FKBP1A, a peptidyl-prolyl cis-trans isomerase, poses a problem of mixed chemistry: its site is a hydrophobic pocket lined with aromatic rings and rimmed by charged, polar and aliphatic side chains. Here an 88-residue helical minibinder is edited against it step by step, each time starting from the best design so far, the incumbent. All structures and binding outcomes are computational estimates, and none has been measured.

Target sequence: MGVQVETISPGDGRTFPKRGQTCVVHYTGMLEDGKKFDSSRDRNKPFKFVLGKQEVIRGWEEGVAQMSVGQRAKLTISPDYAYGATGHPGIIPPNATLIFDVELLKLE

Starting binder: NREQEERERKMRKIIRKLERSVEQLRELEESGESSEEVKKEAREVMSILRQYLIIFADRAVKNPELKQRYRDLLAEGAALAKRVLERQ

Co-folded model of the target and the binder:
Amino acid sequence: MGVQVETISPGDGRTFPKRGQTCVVHYTGMLEDGKKFDSSRDRNKPFKFVLGKQEVIRGWEEGVAQMSVGQRAKLTISPDYAYGATGHPGIIPPNATLIFDVELLKLE
Amino acid sequence: NREQEERERKMRKIIRKLERSVEQLRELEESGESSEEVKKEAREVMSILRQYLIIFADRAVKNPELKQRYRDLLAEGAALAKRVLERQ
Repeated sequence: MGVQVETISPGDGRTFPKRGQTCVVHYTGMLEDGKKFDSSRDRNKPFKFVLGKQEVIRGWEEGVAQMSVGQRAKLTISPDYAYGATGHPGIIPPNATLIFDVELLKLE
Repeated sequence: NREQEERERKMRKIIRKLERSVEQLRELEESGESSEEVKKEAREVMSILRQYLIIFADRAVKNPELKQRYRDLLAEGAALAKRVLERQ
């Protein structure tokens, strides 16, 4: 129910994103069975979003806010914090739990 | 309101990018080619499409026409890519 954040590599432990800041991340998104559906690392381009603007799914809004700069974490996101019962046909199944490997590179 | 207008403007930009990506996939599908180069191109275009799932949660935009167009484009792109990638 919601998002679980499990540290893969620690961050600085003191610099956390605030609402209105731009988060610069690398991520890999996987279905619960481990099948990758997307990755910024494959594009060799970090992904940027502004925290608190609903630019990303709720699991990211709440999960990345808990990460400090430099941290790499596994975010396990329940369907209601992702794409719900509808999903996106052909891409995300209905009621999918999503797993993201997210690294918070910096804040801008 | 200003924040909603900005979200709709961003959604329209995303829709235009999705339209270009879907057209590219349509061309690959219509070509009938099954080379690894064509399949690699389809995977790269599909990666662009999937990025938009994360970037812009459709729940943030209230306009039903924009939401429907966005969802239709993603579904069409996924179907086209699947046909190209599964070609023998």

## Step 1: Q51E

Problem: What is Q51E likely to do to binding?

Solution: Likely diminish it. Binder Gln51, in helix 2, hydrogen-bonds to target Arg43 and rests against it. Glutamate looks a natural partner for arginine, but the variant cannot be placed reliably on the target, so contacts do not explain the loss.

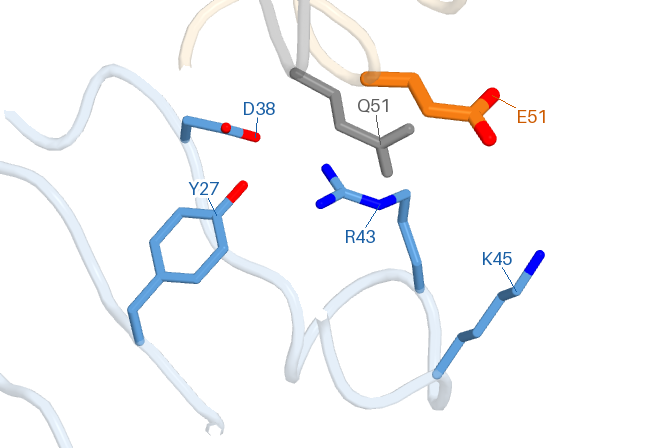
Q51E, with the old side chain gray, the new one orange, and target Tyr27, Asp38, Arg43 and Lys45 blue. Each close-up shows one of several predicted models, with close polar atoms joined by dashes; the discussion ignores those that don't recur across predictions.

## Step 2: L74N

Problem: Would L74N hurt the binder's grip?

Solution: Yes, it is predicted to weaken binding. In helix 3, binder Leu74 covers target Ile91, whereas asparagine hydrogen-bonds to target His88. Binder Arg50 and Leu53 also lose Ile91, suggesting that new polar contacts do not repay the lost hydrophobic packing.

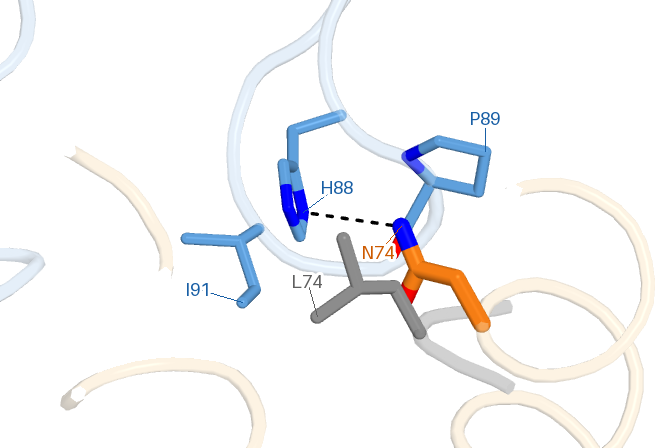
L74N beside target His88, Pro89 and Ile91.

## Step 3: R59E

Problem: If you try R59E, what outcome do you anticipate?

Solution: A decline in predicted binding. Arg59, in the binder's loop after helix 2, lies against target Arg58. Glutamate only grazes that area, where target Asp80 may repel it.

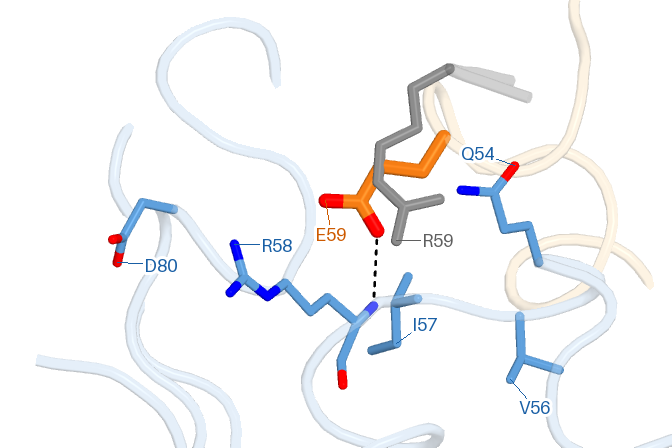
R59E near target Gln54, Arg58 and Asp80.

## Step 4: S47N

Problem: Consider S47N. Does it raise, lower or preserve binding?

Solution: It lowers computed binding. Binder Ser47, in helix 2, only brushes target Asp38 and Arg43. Room for a larger residue may be scarce, but the variant yields no dependable structure to check this against.

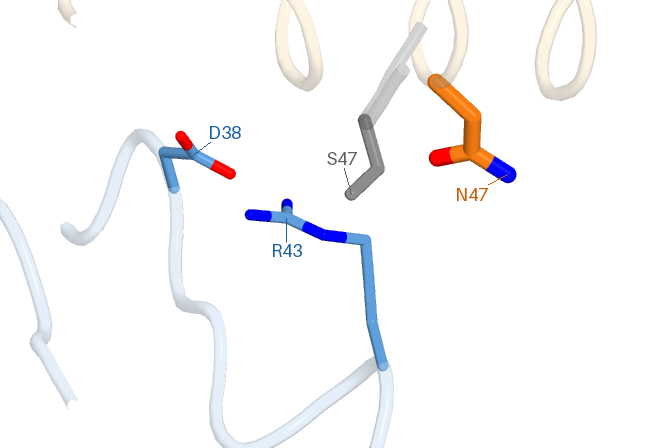
S47N beside target Asp38 and Arg43.

## Step 5: I54P and I55M

Problem: At a best estimate, do I54P and I55M together strengthen, weaken or preserve binding?

Solution: They weaken it, by this estimate. In helix 2, binder Ile54 sits among target Tyr27, Phe47, Trp60 and Phe100, while binder Ile55 touches Phe47. The variant's placement is uncertain. Proline may distort the helix, but neither substitution is tested alone.

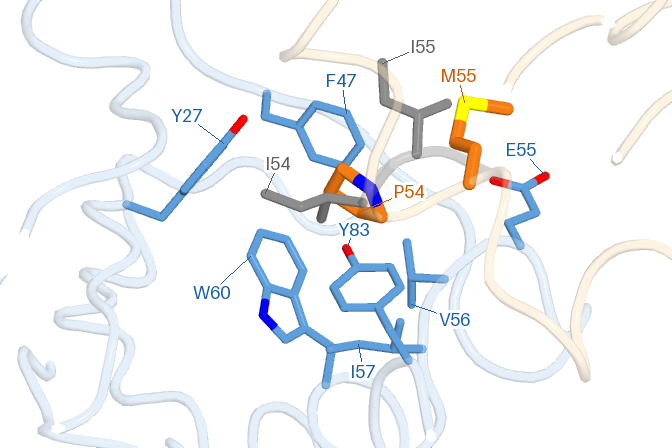
I54P and I55M with target residues including Tyr27, Phe47 and Trp60.

## Step 6: L53Y

Problem: Does L53Y make the binder stick better?

Solution: No, predicted binding worsens. Binder Leu53, in helix 2, nestles among target Tyr83, His88, Ile91 and Ile92, and its backbone hydrogen-bonds to Tyr83. The variant finds no convincing fit, perhaps because tyrosine is too bulky for this recess.

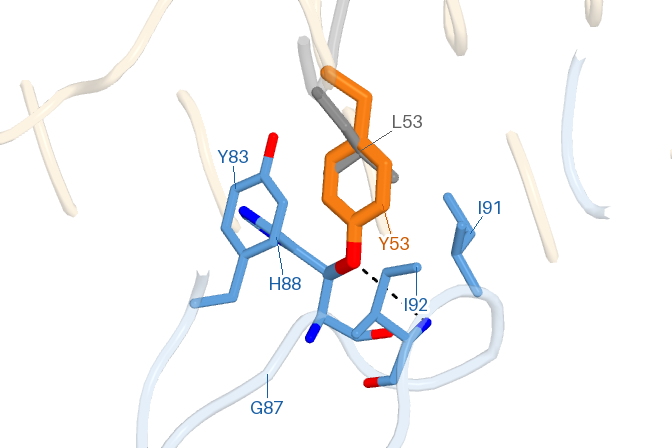
L53Y among target Tyr83, His88, Ile91 and Ile92.

## Step 7: E3W and K10R

Problem: What are E3W and K10R likely to do to binding?

Solution: Likely nothing, so the incumbent stays. In the binder's helix 1, Arg10 keeps the salt bridge that lysine makes with target Glu55. Trp3 gives up glutamate's bridge to target Lys53 and finds no lasting partner, so that bridge seems dispensable.

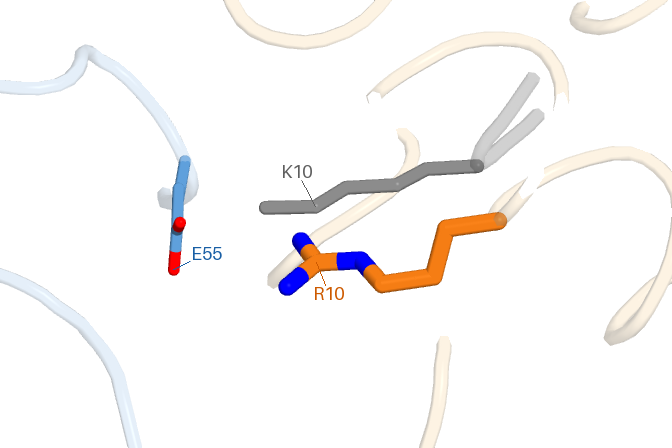
K10R beside target Glu55.

## Step 8: D58K

Problem: Would D58K loosen the binder's hold?

Solution: Yes, modelled binding weakens. Binder Asp58, in the loop, has no stable target contact, and lysine merely skims target His88. The cost may be indirect: binder Lys10 loses its bridge to target Glu55, and binder Arg50 and Ala57 lose their packing against target Ile91 and Ile57, respectively.

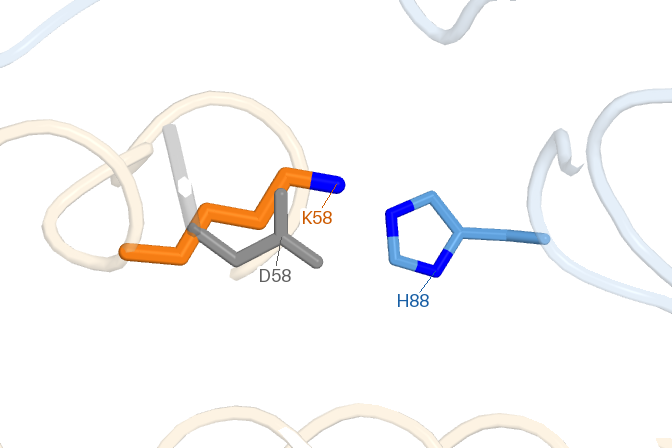
D58K near target His88.

## Step 9: I55A

Problem: What would you anticipate from I55A?

Solution: An improvement in predicted binding, making this the incumbent. Alanine still touches target Phe47, while binder Phe56 gains contact with target Glu55 and binder Arg71 with target Thr86. A smaller side chain at the end of helix 2 may let the binder settle more snugly.

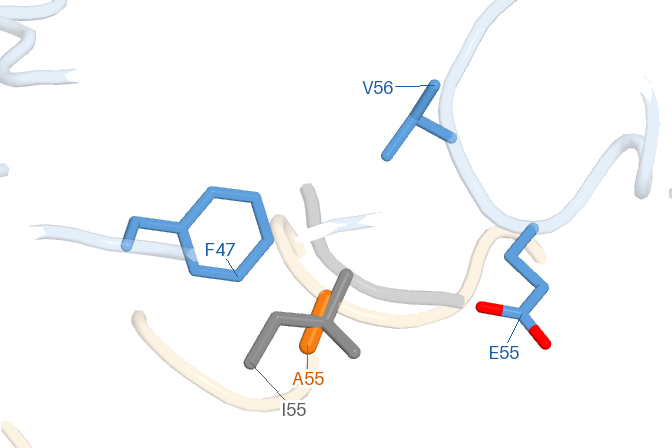
I55A beside target Phe47, Glu55 and Val56.

## Step 10: L53F and A78D

Problem: Consider L53F with A78D. Does the pair raise, lower or preserve binding?

Solution: It lowers predicted binding sharply, leaving no trustworthy bound arrangement. Phenylalanine may crowd the recess that binder Leu53 occupies. Binder Ala78, in helix 3, lies against target Gly90 and Ile91, an unpromising place for a charge. This step cannot separate the effects.

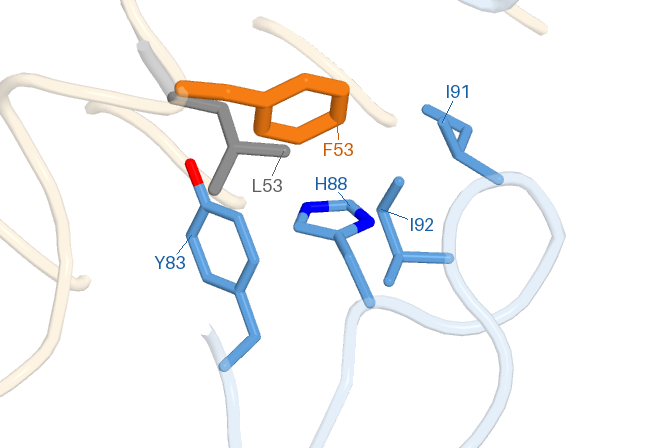
L53F among target Tyr83, His88, Ile91 and Ile92.

## Step 11: A57H

Problem: What is your best estimate for A57H: stronger, weaker or unchanged binding?

Solution: Stronger, by this estimate, and the substitution is kept. This binder loop residue retains its backbone hydrogen bond to target Glu55. Where alanine touches target Val56, histidine lies against target Ile57 and Tyr83 and hydrogen-bonds to the backbone of Ala82. These contacts may help in this design without being essential.

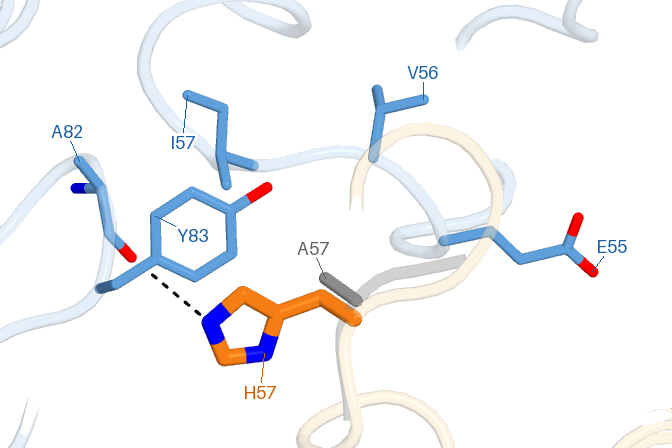
A57H with target Glu55, Val56, Ile57, Ala82 and Tyr83.

## Step 12: R50I and I54M

Problem: Do R50I and I54M make the binder stick better?

Solution: Yes, computed binding improves, and both join the incumbent. Binder Ile50 trades arginine's hydrogen bond to the backbone of target Phe37 for packing against Phe37 and Ile91, still touching Asp38. Binder Met54 meets the same aromatic residues as isoleucine. Added hydrophobic cover or methionine's flexibility could be responsible, and the credit cannot be divided.

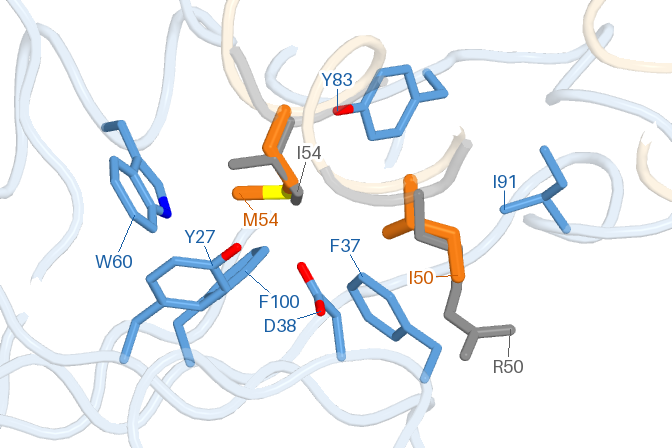
R50I and I54M with target residues including Tyr27, Phe37, Trp60 and Ile91.

## Step 13: H57D and L80I

Problem: What are H57D and L80I likely to do to binding?

Solution: Likely diminish it. Binder Asp57 keeps the backbone bond to target Glu55 and contact with target Ile57, but loses Tyr83 and Ala82. Binder position 80, in helix 3, has no persistent target contact with either side chain.

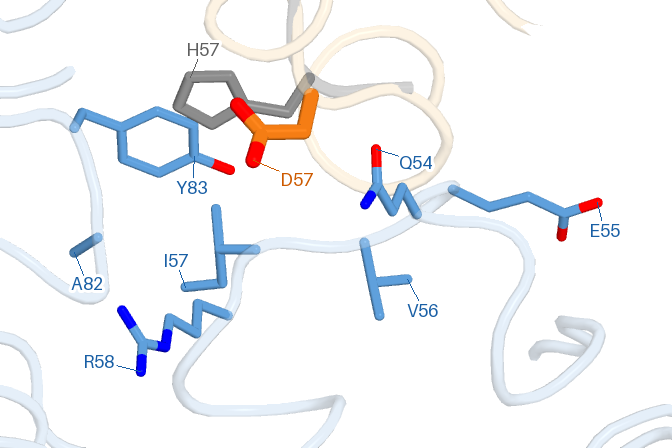
H57D near target Glu55, Ile57, Ala82 and Tyr83.

## Step 14: H57D

Problem: Would H57D alone hurt the binder's grip?

Solution: Yes, predicted binding weakens even without L80I. Of histidine's contacts, aspartate retains only the backbone bond to target Glu55, and new hydrogen bonds elsewhere do not compensate. A negative charge may be poorly tolerated beside target Ile57 and nearby backbone carbonyls.

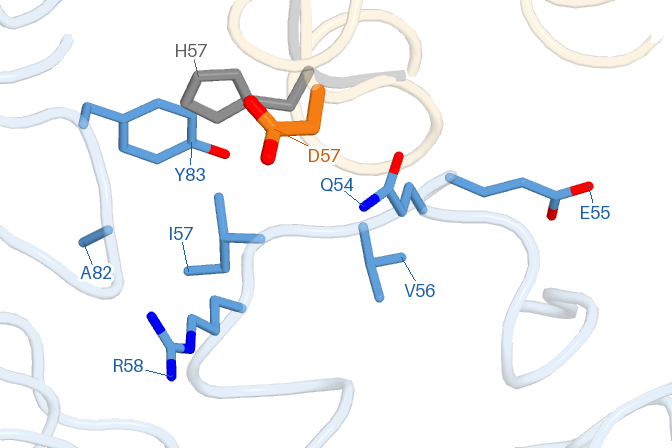
H57D with target Glu55, Val56, Ile57, Ala82 and Tyr83.

## Step 15: Q51E

Problem: If you try Q51E on the present incumbent, what do you anticipate?

Solution: Essentially no change in predicted binding, so it is not kept. Binder Glu51 forms salt bridges with target Arg43 and Lys45, but hydrogen bonds from binder Leu53 to target Tyr83 and binder Arg71 to target Thr86 disappear, perhaps cancelling the gain. The contrast with step 1 suggests that the surrounding sequence matters.

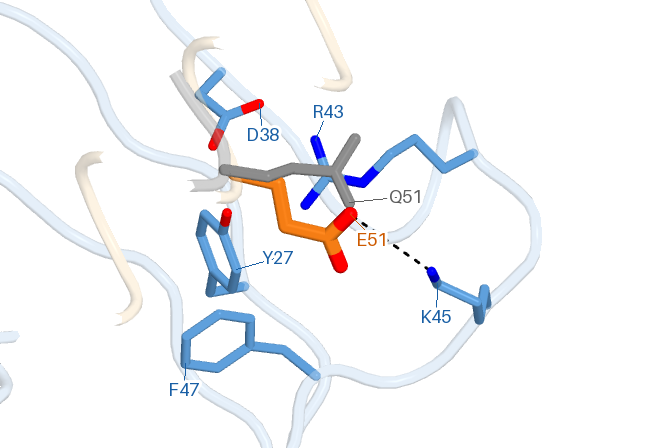
Q51E near target Arg43, Lys45 and Phe47.

## Step 16: A60K

Problem: Consider A60K. Does it raise, lower or preserve binding?

Solution: It preserves modelled binding, and the incumbent stands. In the binder's loop, lysine leans on target Gln54, which alanine hardly reaches. Binder Arg59 loses its hydrogen bond to that residue, however, as does binder Leu53 to target Tyr83, so the exchange appears even.

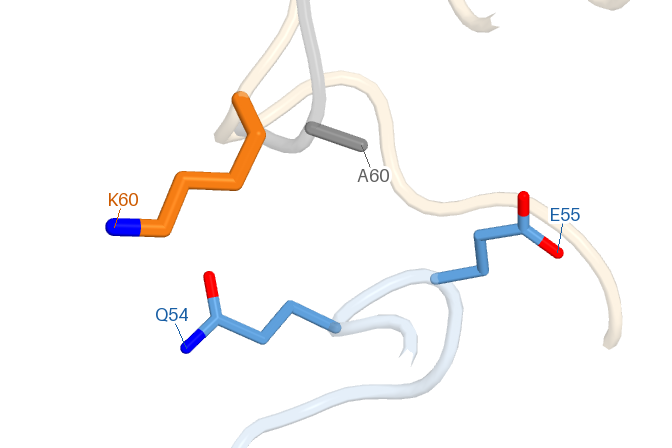
A60K beside target Gln54 and Glu55.

## Step 17: L53F

Problem: At a best estimate, does L53F alone strengthen, weaken or preserve binding?

Solution: It weakens it greatly, by this estimate, even without A78D. Leucine fits against target Tyr83, His88 and Ile91, while the variant has no reliable placement. Since tyrosine also fares poorly, the likely difficulty is a broad, rigid ring where a branched chain fits.

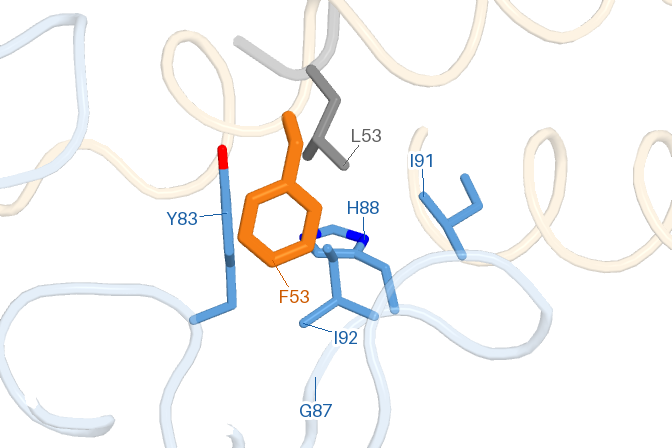
L53F, laid onto the earlier design's pose, among target Tyr83, His88, Ile91 and Ile92.

## Step 18: H57G

Problem: Does H57G make the binder stick better?

Solution: No, predicted binding stays roughly level, and histidine remains. Glycine keeps only the backbone bond to target Glu55, while binder Arg59 now meets target Ile57 and binder Tyr70 meets target His88, possibly compensating. Aspartate's penalty therefore probably reflects its own chemistry more than the missing histidine contacts.

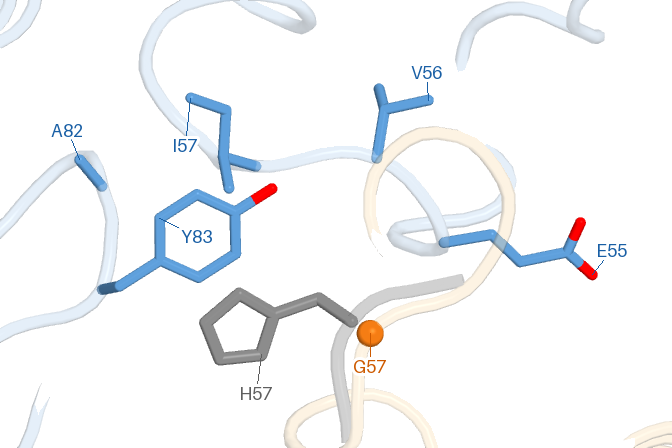
H57G near target Glu55, Ile57, Ala82 and Tyr83.

## Step 19: F56Y

Problem: What is F56Y likely to do to binding?

Solution: Likely nothing, and the incumbent is unchanged. Either ring at this binder loop position rests on target Glu55, and the added hydroxyl finds no hydrogen-bond partner on the target.

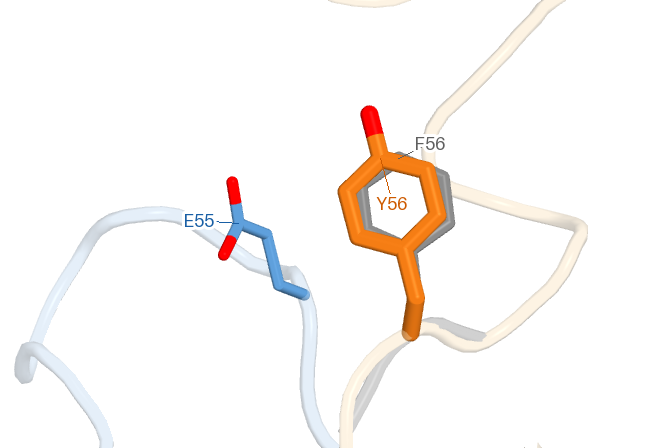
F56Y beside target Glu55.

## What the target asks of a binder

The best design carries R50I, I54M, I55A and A57H. It is predicted to bind far better than the start, with a confidently modelled interface.

Final binder: NREQEERERKMRKIIRKLERSVEQLRELEESGESSEEVKKEAREVMSILIQYLMAFHDRAVKNPELKQRYRDLLAEGAALAKRVLERQ

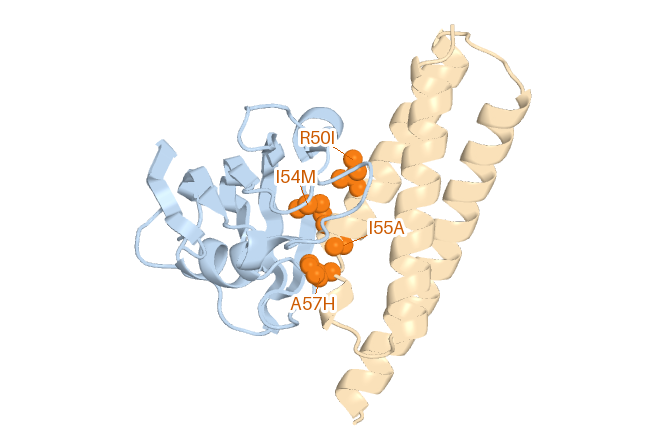
The final complex, with the target pale blue, the binder pale orange and the side chains that differ from the start as orange spheres.

The predictions favor a hydrophobic face on the binder's helix 2: Met54 in the aromatic pocket, Leu53 against target Tyr83 and His88, Ile50 over target Phe37, and a small Ala55 beside target Phe47. Ile50 and Met54 are supported only as a pair. Binder Met46, Leu74 and Ala78 complete a nonpolar cover over target Ile91.

At the rim, the favored design joins the backbone of binder residue 57 to target Glu55, with histidine or glycine serving about equally. It also keeps a positive side chain at binder position 10, arginine at 59, and glutamine at 51 facing target Arg43.

The predictions argue against aromatic rings at binder position 53, asparagine at 47 or 74, acidic residues at 57 or 59, and lysine at 58. Proline at 54 and aspartate at 78 are suspect, though neither is tested alone. Extra salt bridges at the rim bring no computed gain here.